Reading one face of a DUF1330 protein through a helical minibinder

Let's start with the surface our binder covers. The target is a DUF1330 domain-containing protein from Alphaproteobacteria, and the face in question is built around a helix. Leu14, Met17 and Ile21 give it a greasy stripe, Gln18 and Asp22 add polarity and negative charge, and Gly25, Ala26 and Gln29 continue the helix. Beside it lie Ser9 and Ile11, with Thr40, Asn52 and the positively charged Arg53 close by.

The target sequence: MAAYVIVDSHIKNLEGMQEYIDKVGATLQPHGGQPIIAGTNIEIVEGDWNPNRVVVVQFPSMDAAKAWYNSPAYQEILPIRTANTDDKVILVEGL

The binder is a 92-residue helical minibinder. Its helix 4 does most of the touching, and helix 1 helps with Arg5 and Met9.

The starting sequence: SLSFRQRLMIIANAGPEEALRLARRYRDEARREAGRSPEGRAIYRQFRNVARRLERLLARGLSDEEFREKMANVLYEPQLARSAFRLAQAQQ

A model of the two together, with the target as the first chain:
């Protein structure tokens, strides 16, 4: 079963994100992470929520997604994202 | 000459209407070079998309603070896409 890391991204400091941008792709590849949605053209159909930029990264399994998140390579750059964003991140198992 | 990232940061630091003018200017400059390489065509499309998205944001009548917050993520996406493109080329 595939797994999905889903992000509602709220960047506070774009300049501070430069190293994260340069490195995050390389952290995904060993774990099979593949971005399949990334967009700011969002239409709220129903509900009182305020997504800004929605990202979906597909992984081969929940174990692969968790291994990526906990990897030394990703953990090294994770503080850059948390310092420069108010991102909301969830991990969801697919069907 | 200014790099792709430098141009996006100039847009990021501009006020809302200036940001749109800059995005359109960089789009038009990139269009004149788009026929020379796949990278040139990608840069043109990215500034075209930035310009369209900033135009939509301006039409919403957002406060300057809300505009700036939305714009940061609009400008983040093309940088991430370009980083992914360069990573793919390095692995050939």

Every structure here is a computed model, and every effect on binding comes from a prediction model's scoring of the interface; nothing has been measured. Each round mutates the working design, which is simply the best one so far.

Round 1. We open on helix 4 with two mutations, Glu69 to Gln and Lys70 to Leu. Glu69 only brushes the target's Ile11 and Asn52, while Lys70 hydrogen-bonds to Asn52. The double variant will presumably show far weaker binding than the working design, which therefore stays as it is. The model finds no trustworthy placement for the new side chains. Leucine cannot replace the lysine's hydrogen bond, a likely part of the trouble, though the two mutations can't be separated.

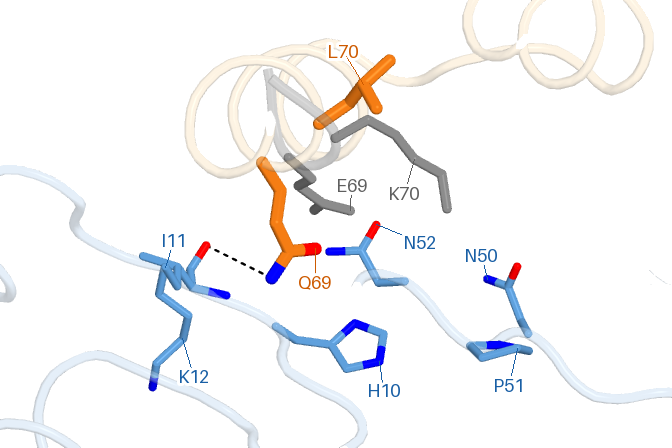
Close-up of Glu69 to Gln and Lys70 to Leu, old side chains gray and new ones orange, with the target's His10, Ile11, Lys12, Asn50, Pro51 and Asn52 in blue. The close-ups each come from a single predicted structure, whose polar contacts are dashed; a bond that most other predictions lack is treated as absent in the text.

Round 2. Now Arg5 to Ser on helix 1, together with Val74 to Ile on helix 4. Arg5 forms a salt bridge with the target's Asp22 and both hydrogen-bonds to and packs against Gln18; Val74 packs on Thr40. For this binder, the pair is predicted to hinder binding severely, and neither mutation is kept. The new contacts can't be read with confidence. Serine has no charge to offer Asp22, which probably matters, but isoleucine's share is unknown.

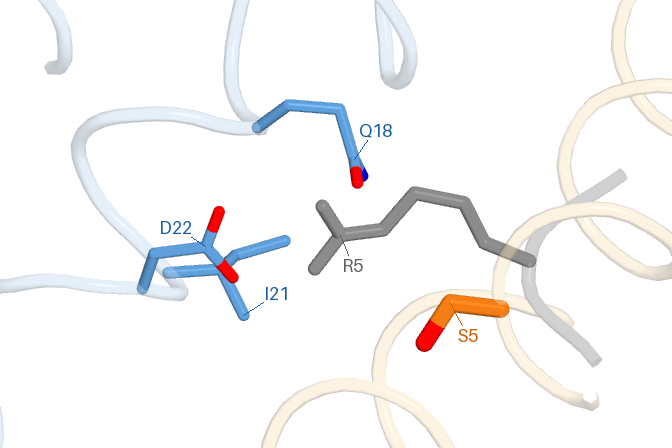
Close-up of Arg5 to Ser, with the target's Gln18, Ile21 and Asp22.

Round 3. Here Arg5 to Val stands alone, so the same salt bridge to Asp22 and the same contacts with Gln18 are at stake. The predicted affinity conferred by Arg5 to Val trails that of the working design by a wide margin, and arginine stays. Valine's pose is too uncertain to describe. The likely reason is simple: valine is neither charged nor able to hydrogen-bond through its side chain.

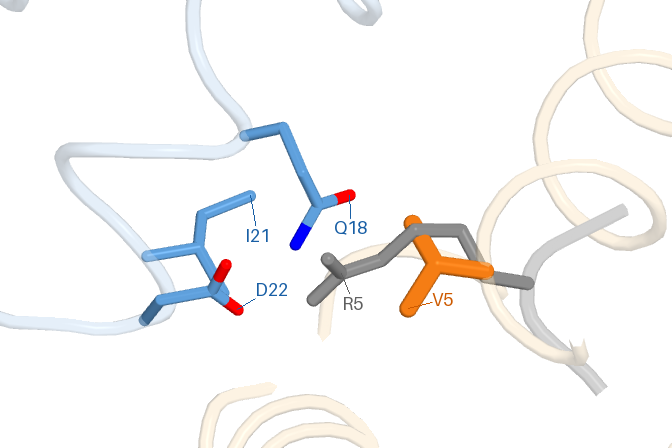
Close-up of Arg5 to Val, with the target's Gln18, Ile21 and Asp22.

Round 4. We move to helix 4 for Glu77 to Asn. Glu77 makes only glancing contact with the target's Ala38, Gly39 and Arg53. When Glu77 to Asn is introduced into the working design, predicted binding to the target is greatly weakened, so glutamate remains. The asparagine has no reliable modelled position. Such slight contacts don't explain so large a drop, and we should leave it unexplained.

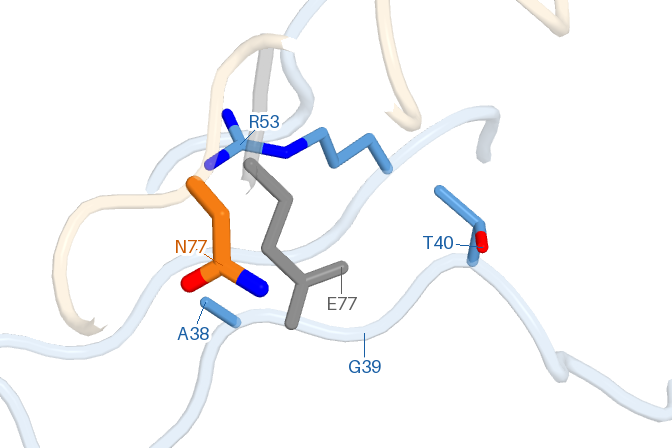
Close-up of Glu77 to Asn, with the target's Ala38, Gly39, Thr40 and Arg53.

Round 5. Back to helix 1, this time with Arg5 to His. The old arginine still pairs with Asp22 and holds Gln18. As a result of Arg5 to His, predicted affinity toward the target is lost, plainly though not drastically, and the working design is unchanged. No dependable contacts emerge for the histidine. It is polar, but shorter than arginine and less reliably charged, so it is probably a poor stand-in opposite Asp22.

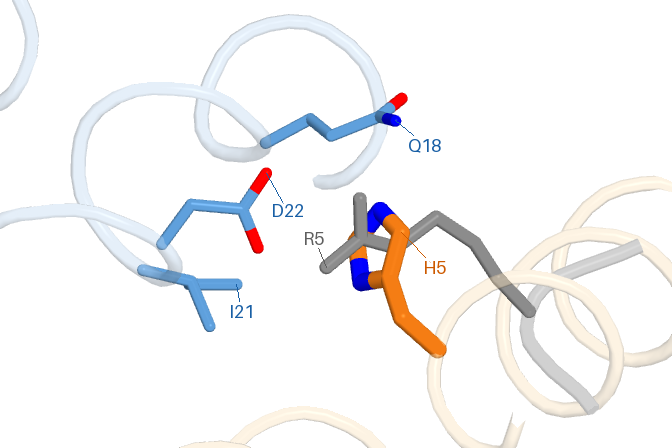
Close-up of Arg5 to His, with the target's Gln18, Ile21 and Asp22.

Round 6. Two helix 4 mutations arrive together: Lys70 to Leu and Leu80 to Asn. Lys70 hydrogen-bonds to the target's Asn52, and Leu80 packs on Ile21. The double variant is a drop, predicted to bind the target far worse. Neither new residue settles into a pose we can trust. The swap removes a polar group near Asn52 and puts one beside greasy Ile21, a plausible double mismatch, but we can't apportion the damage.

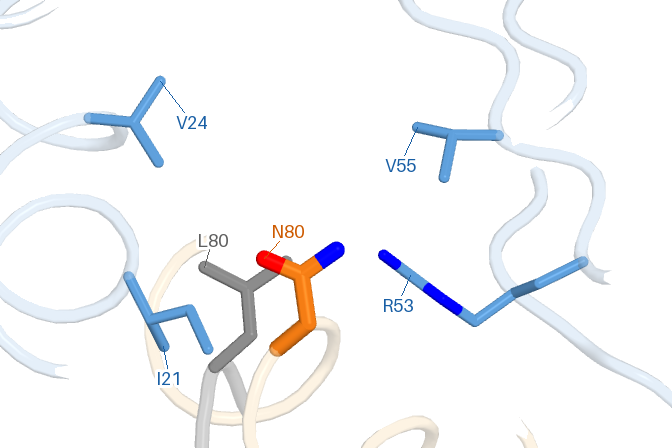
Close-up of Leu80 to Asn, with the target's Ile21, Val24, Arg53 and Val55.

Round 7. Next is Ala84 to Phe, further along helix 4. The alanine has no steady contact with the target. The Ala84 to Phe variant will presumably show stronger binding than the working design, so Phe84 is carried forward. In the model, the ring packs on the target's Gly25 and Pro35, and the binder's Arg56 gains a hydrogen bond to Asn41. The likely gain is nonpolar contact where a small side chain reached nothing.

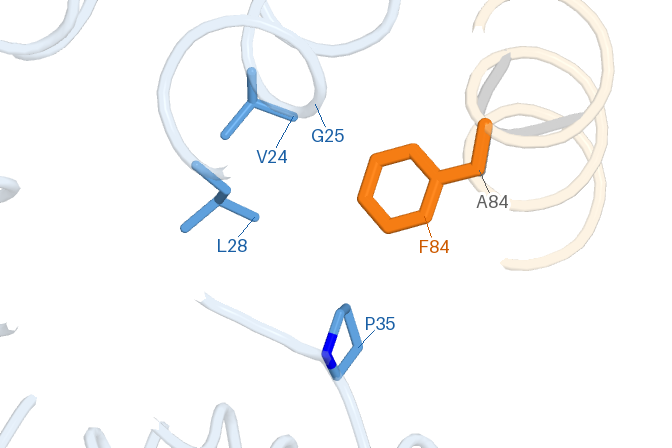
Close-up of Ala84 to Phe, with the target's Val24, Gly25, Leu28 and Pro35.

Round 8. With Phe84 in place, we try Tyr76 to Gly and Leu80 to Ser. Tyr76 sits mid-interface, packing on the target's Ile11, Leu14, Met17, Ile21 and Arg53; Leu80 packs on Ile21. For this binder, the combination is predicted to hinder binding strongly, and both old residues stay. The model offers no firm pose for either replacement. Together they strip away much nonpolar surface, the probable cause, though not one we can assign to a single position.

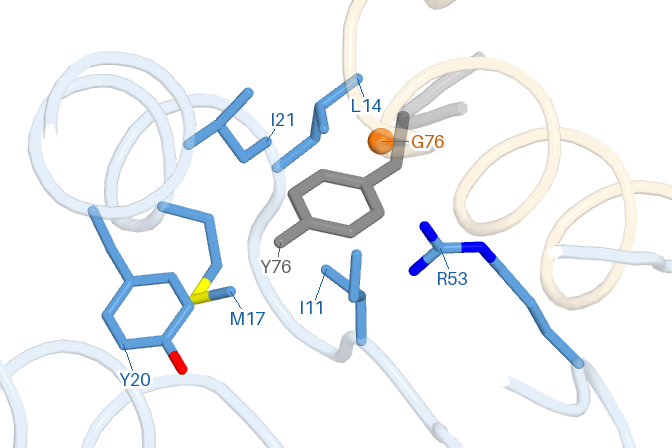
Close-up of Tyr76 to Gly, with the target's Ile11, Leu14, Met17, Tyr20, Ile21 and Arg53.

Round 9. This pair spans both helices: Arg5 to Leu and Leu87 to Ala. Arg5 holds Gln18 and Asp22, while Leu87 packs on the target's Gly25, Ala26 and Gln29. The predicted affinity conferred by the pair trails that of the working design by a long way, so we keep both originals. Where the new side chains would rest is unclear. Losing the charge opposite Asp22 again looks costly; what the smaller alanine adds to the loss stays open.

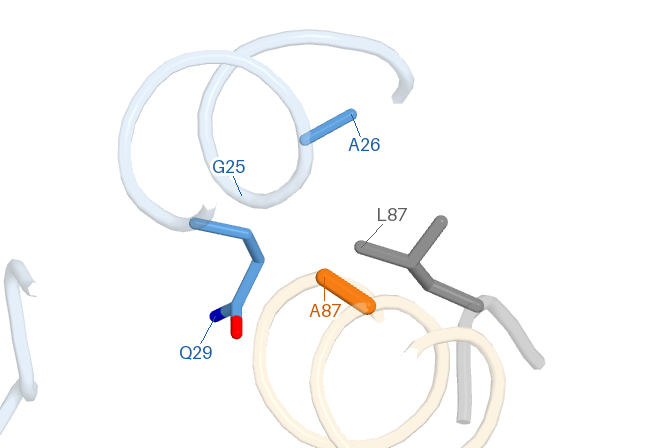
Close-up of Leu87 to Ala, with the target's Gly25, Ala26 and Gln29.

Round 10. Now Asn73 to His and Gln79 to Met. Asn73 hydrogen-bonds to Ser9, Asn52 and the backbone of Ser9 and Ile11, and packs on Ile11 and Arg53. Gln79 hydrogen-bonds to Gln18 and packs on Ile21. When the pair is introduced into the working design, predicted binding to the target is improved, and both are carried forward. His73 keeps the backbone hydrogen bonds and the one to Asn52, and now also packs on Ser9 and Thr40. Met79 packs on Leu14 and Ile21, a sensible match of nonpolar surfaces. Which mutation helps more is unresolved.

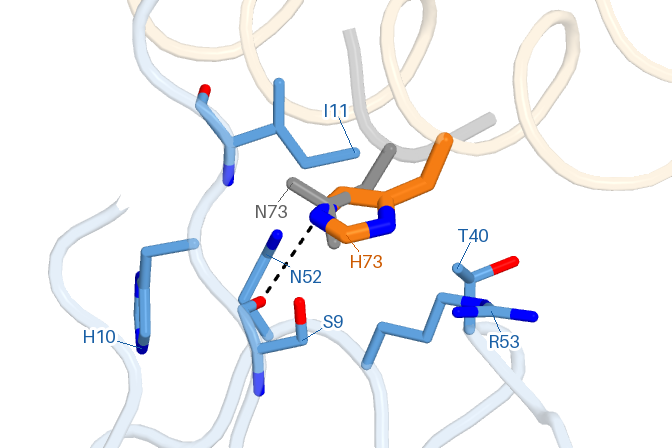
Close-up of Asn73 to His, with the target's Ser9, His10, Ile11, Thr40, Asn52 and Arg53.

Round 11. Glu77 to Asn returns, now alongside Ala72 to Ile. Ala72 packs on the target's Ile11, and in this working design Glu77 has a salt bridge with the target's Arg53. As a result of the pair, predicted affinity toward the target is gained, and both enter the working design. Ile72 reaches Leu14 as well as Ile11, while Asn77 hydrogen-bonds to Arg53 and to the backbone of Ala38. The larger nonpolar side chain may well help, but the pair hides its share, and we can't say why Asn77 is tolerated here and not in round 4.

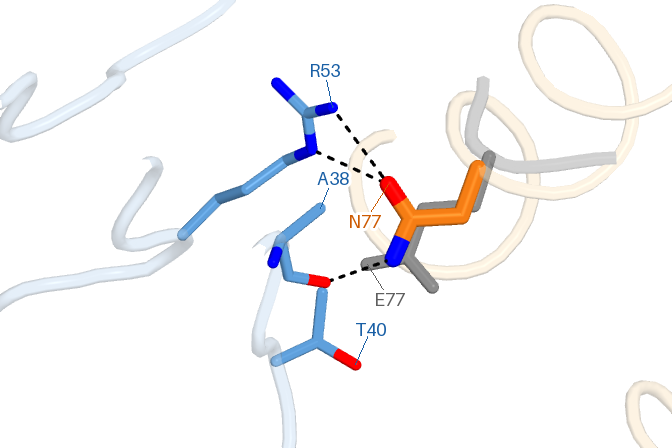
Close-up of Glu77 to Asn, with the target's Ala38, Thr40 and Arg53.

Round 12. We step away to helix 2 for Arg21 to Ala. Arg21 has no steady contact with the target. The Arg21 to Ala variant is no gain, no loss in predicted binding, so the working design keeps its arginine. The alanine touches nothing steadily either, which fits a position outside the interface.

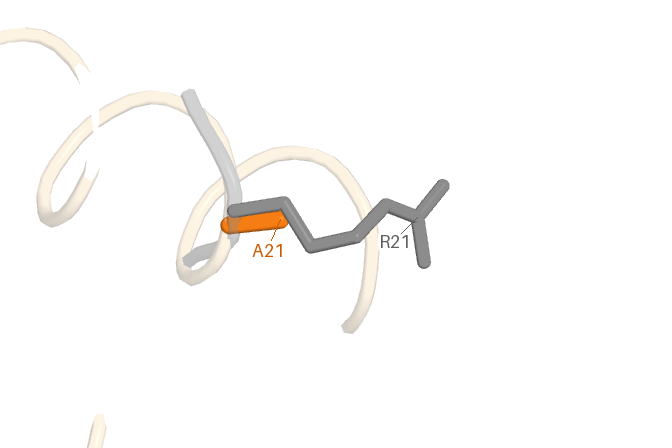
Close-up of Arg21 to Ala, where no target residue is close enough to be drawn.

Round 13. On helix 4 we combine Val74 to Ile with Tyr76 to Gly. Val74 now merely grazes the target's Thr40, whereas Tyr76 still packs on Ile11, Leu14, Met17, Ile21 and Arg53. The double variant will presumably show far weaker binding than the working design, and is set aside. Its contacts can't be modelled confidently. Removing the tyrosine's broad aromatic surface is the likelier culprit, but isoleucine isn't cleared.

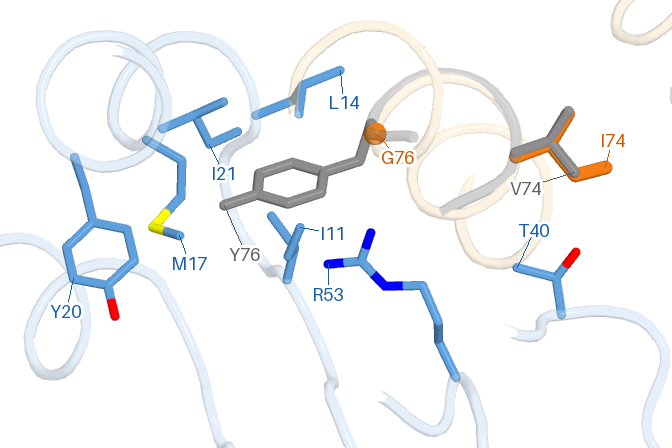
Close-up of Val74 to Ile and Tyr76 to Gly, with the target's Ile11, Leu14, Met17, Tyr20, Ile21, Thr40 and Arg53.

Round 14. Tyr76 to Gly comes again, with His73 to Asn. His73 hydrogen-bonds to the backbone of Ser9 and Ile11 and packs on His10, Ile11, Asn52 and Arg53; Tyr76 has its usual broad contacts. For this binder, the pair is predicted to hinder binding severely, and neither is adopted. This time the pose is readable. Asn73 keeps the backbone hydrogen bond to Ile11 but not the one to Ser9, and Gly76 only skims Ile11, Leu14 and Arg53. The lost packing is a likely reason, with the split between the two unknown.

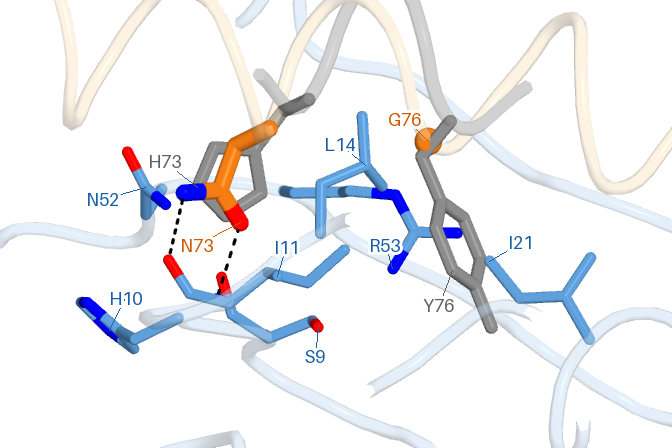
Close-up of His73 to Asn and Tyr76 to Gly, with the target's Ser9, His10, Ile11, Leu14, Ile21, Asn52 and Arg53.

Round 15. Here is Tyr76 to Gly by itself, exposing the same five-residue contact patch. The predicted affinity conferred by Tyr76 to Gly trails that of the working design by a large margin, and tyrosine stays. The model can't place the altered interface reliably. With no second mutation to share the blame, the missing aromatic side chain is the natural explanation.

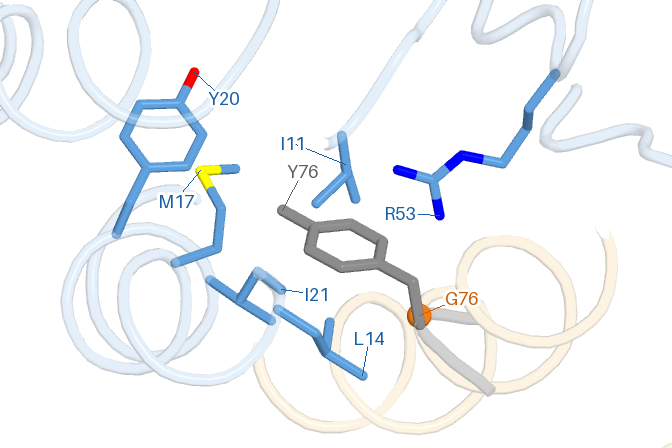
Close-up of Tyr76 to Gly, with the target's Ile11, Leu14, Met17, Tyr20, Ile21 and Arg53.

Round 16. We try Met79 to Phe with Gln91 to Ala. Met79 packs on the target's Leu14 and Ile21, and Gln91 hydrogen-bonds to Gln29. When the pair is introduced into the working design, predicted binding to the target is greatly weakened, so both originals remain. No new contacts can be trusted. Alanine can't replace glutamine's side-chain hydrogen bond, and phenylalanine's bulk may fit poorly, but these effects aren't separated.

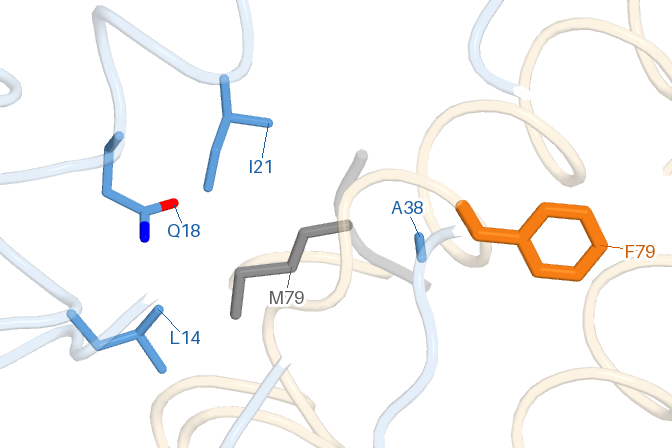
Close-up of Met79 to Phe, the variant laid onto the earlier design's pose, with the target's Leu14, Gln18, Ile21 and Ala38.

Round 17. The pair is His73 to Asn and Leu80 to Thr. His73 holds the Ser9 and Ile11 backbone, and Leu80 packs on Ile21. As a result of the pair, much predicted affinity toward the target is lost, and the working design stands. Asn73 keeps its hydrogen bond to the Ile11 backbone and gains one to Asn52, but loses the one to Ser9. Thr80 hardly reaches Ile21, and Ser83 and Leu87 also lose packing. Reduced nonpolar contact probably contributes, though asparagine's part is unclear.

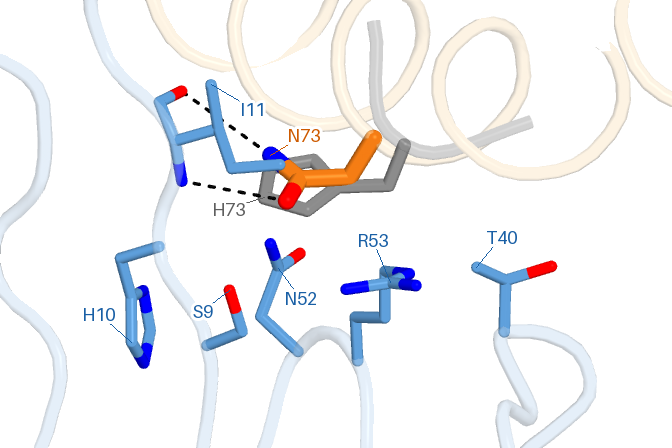
Close-up of His73 to Asn, with the target's Ser9, His10, Ile11, Thr40, Asn52 and Arg53.

So the best design overall is the one from round 11, carrying Ala72 to Ile, Asn73 to His, Glu77 to Asn, Gln79 to Met and Ala84 to Phe. It is predicted to bind far better than the start.

The final sequence: SLSFRQRLMIIANAGPEEALRLARRYRDEARREAGRSPEGRAIYRQFRNVARRLERLLARGLSDEEFREKMIHVLYNPMLARSFFRLAQAQQ

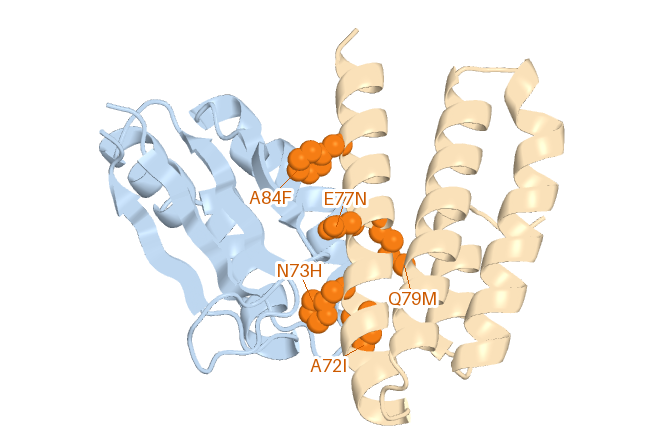
The whole final complex, with the target pale blue, the binder pale orange, and the side chains that differ from the start as orange spheres.

What does this target want from a binder? The predictions favor a positively charged arginine at position 5, facing Asp22 and Gln18; serine, valine, leucine and histidine all fare worse there, though serine and leucine came with company. They favor a large aromatic at 76, where glycine alone is very costly. Around it, the helix 4 stripe facing Ile11, Leu14 and Ile21 seems to suit nonpolar side chains: isoleucine at 72, methionine at 79, leucine at 80. Polar replacements at 80 always did badly, but never alone. Phenylalanine at 84 is the clearest single gain, against Gly25 and Pro35.

At the polar edge, histidine at 73 looks good for reaching the backbone of Ser9 and Ile11, and lysine at 70 for Asn50 and Asn52, with both lessons resting on paired mutations. Position 77 depends on context: asparagine hurts the starting design, yet belongs to the best one. So the predictions favor keeping charge opposite Asp22 and nonpolar bulk along the greasy stripe, and avoiding small or polar residues in its middle.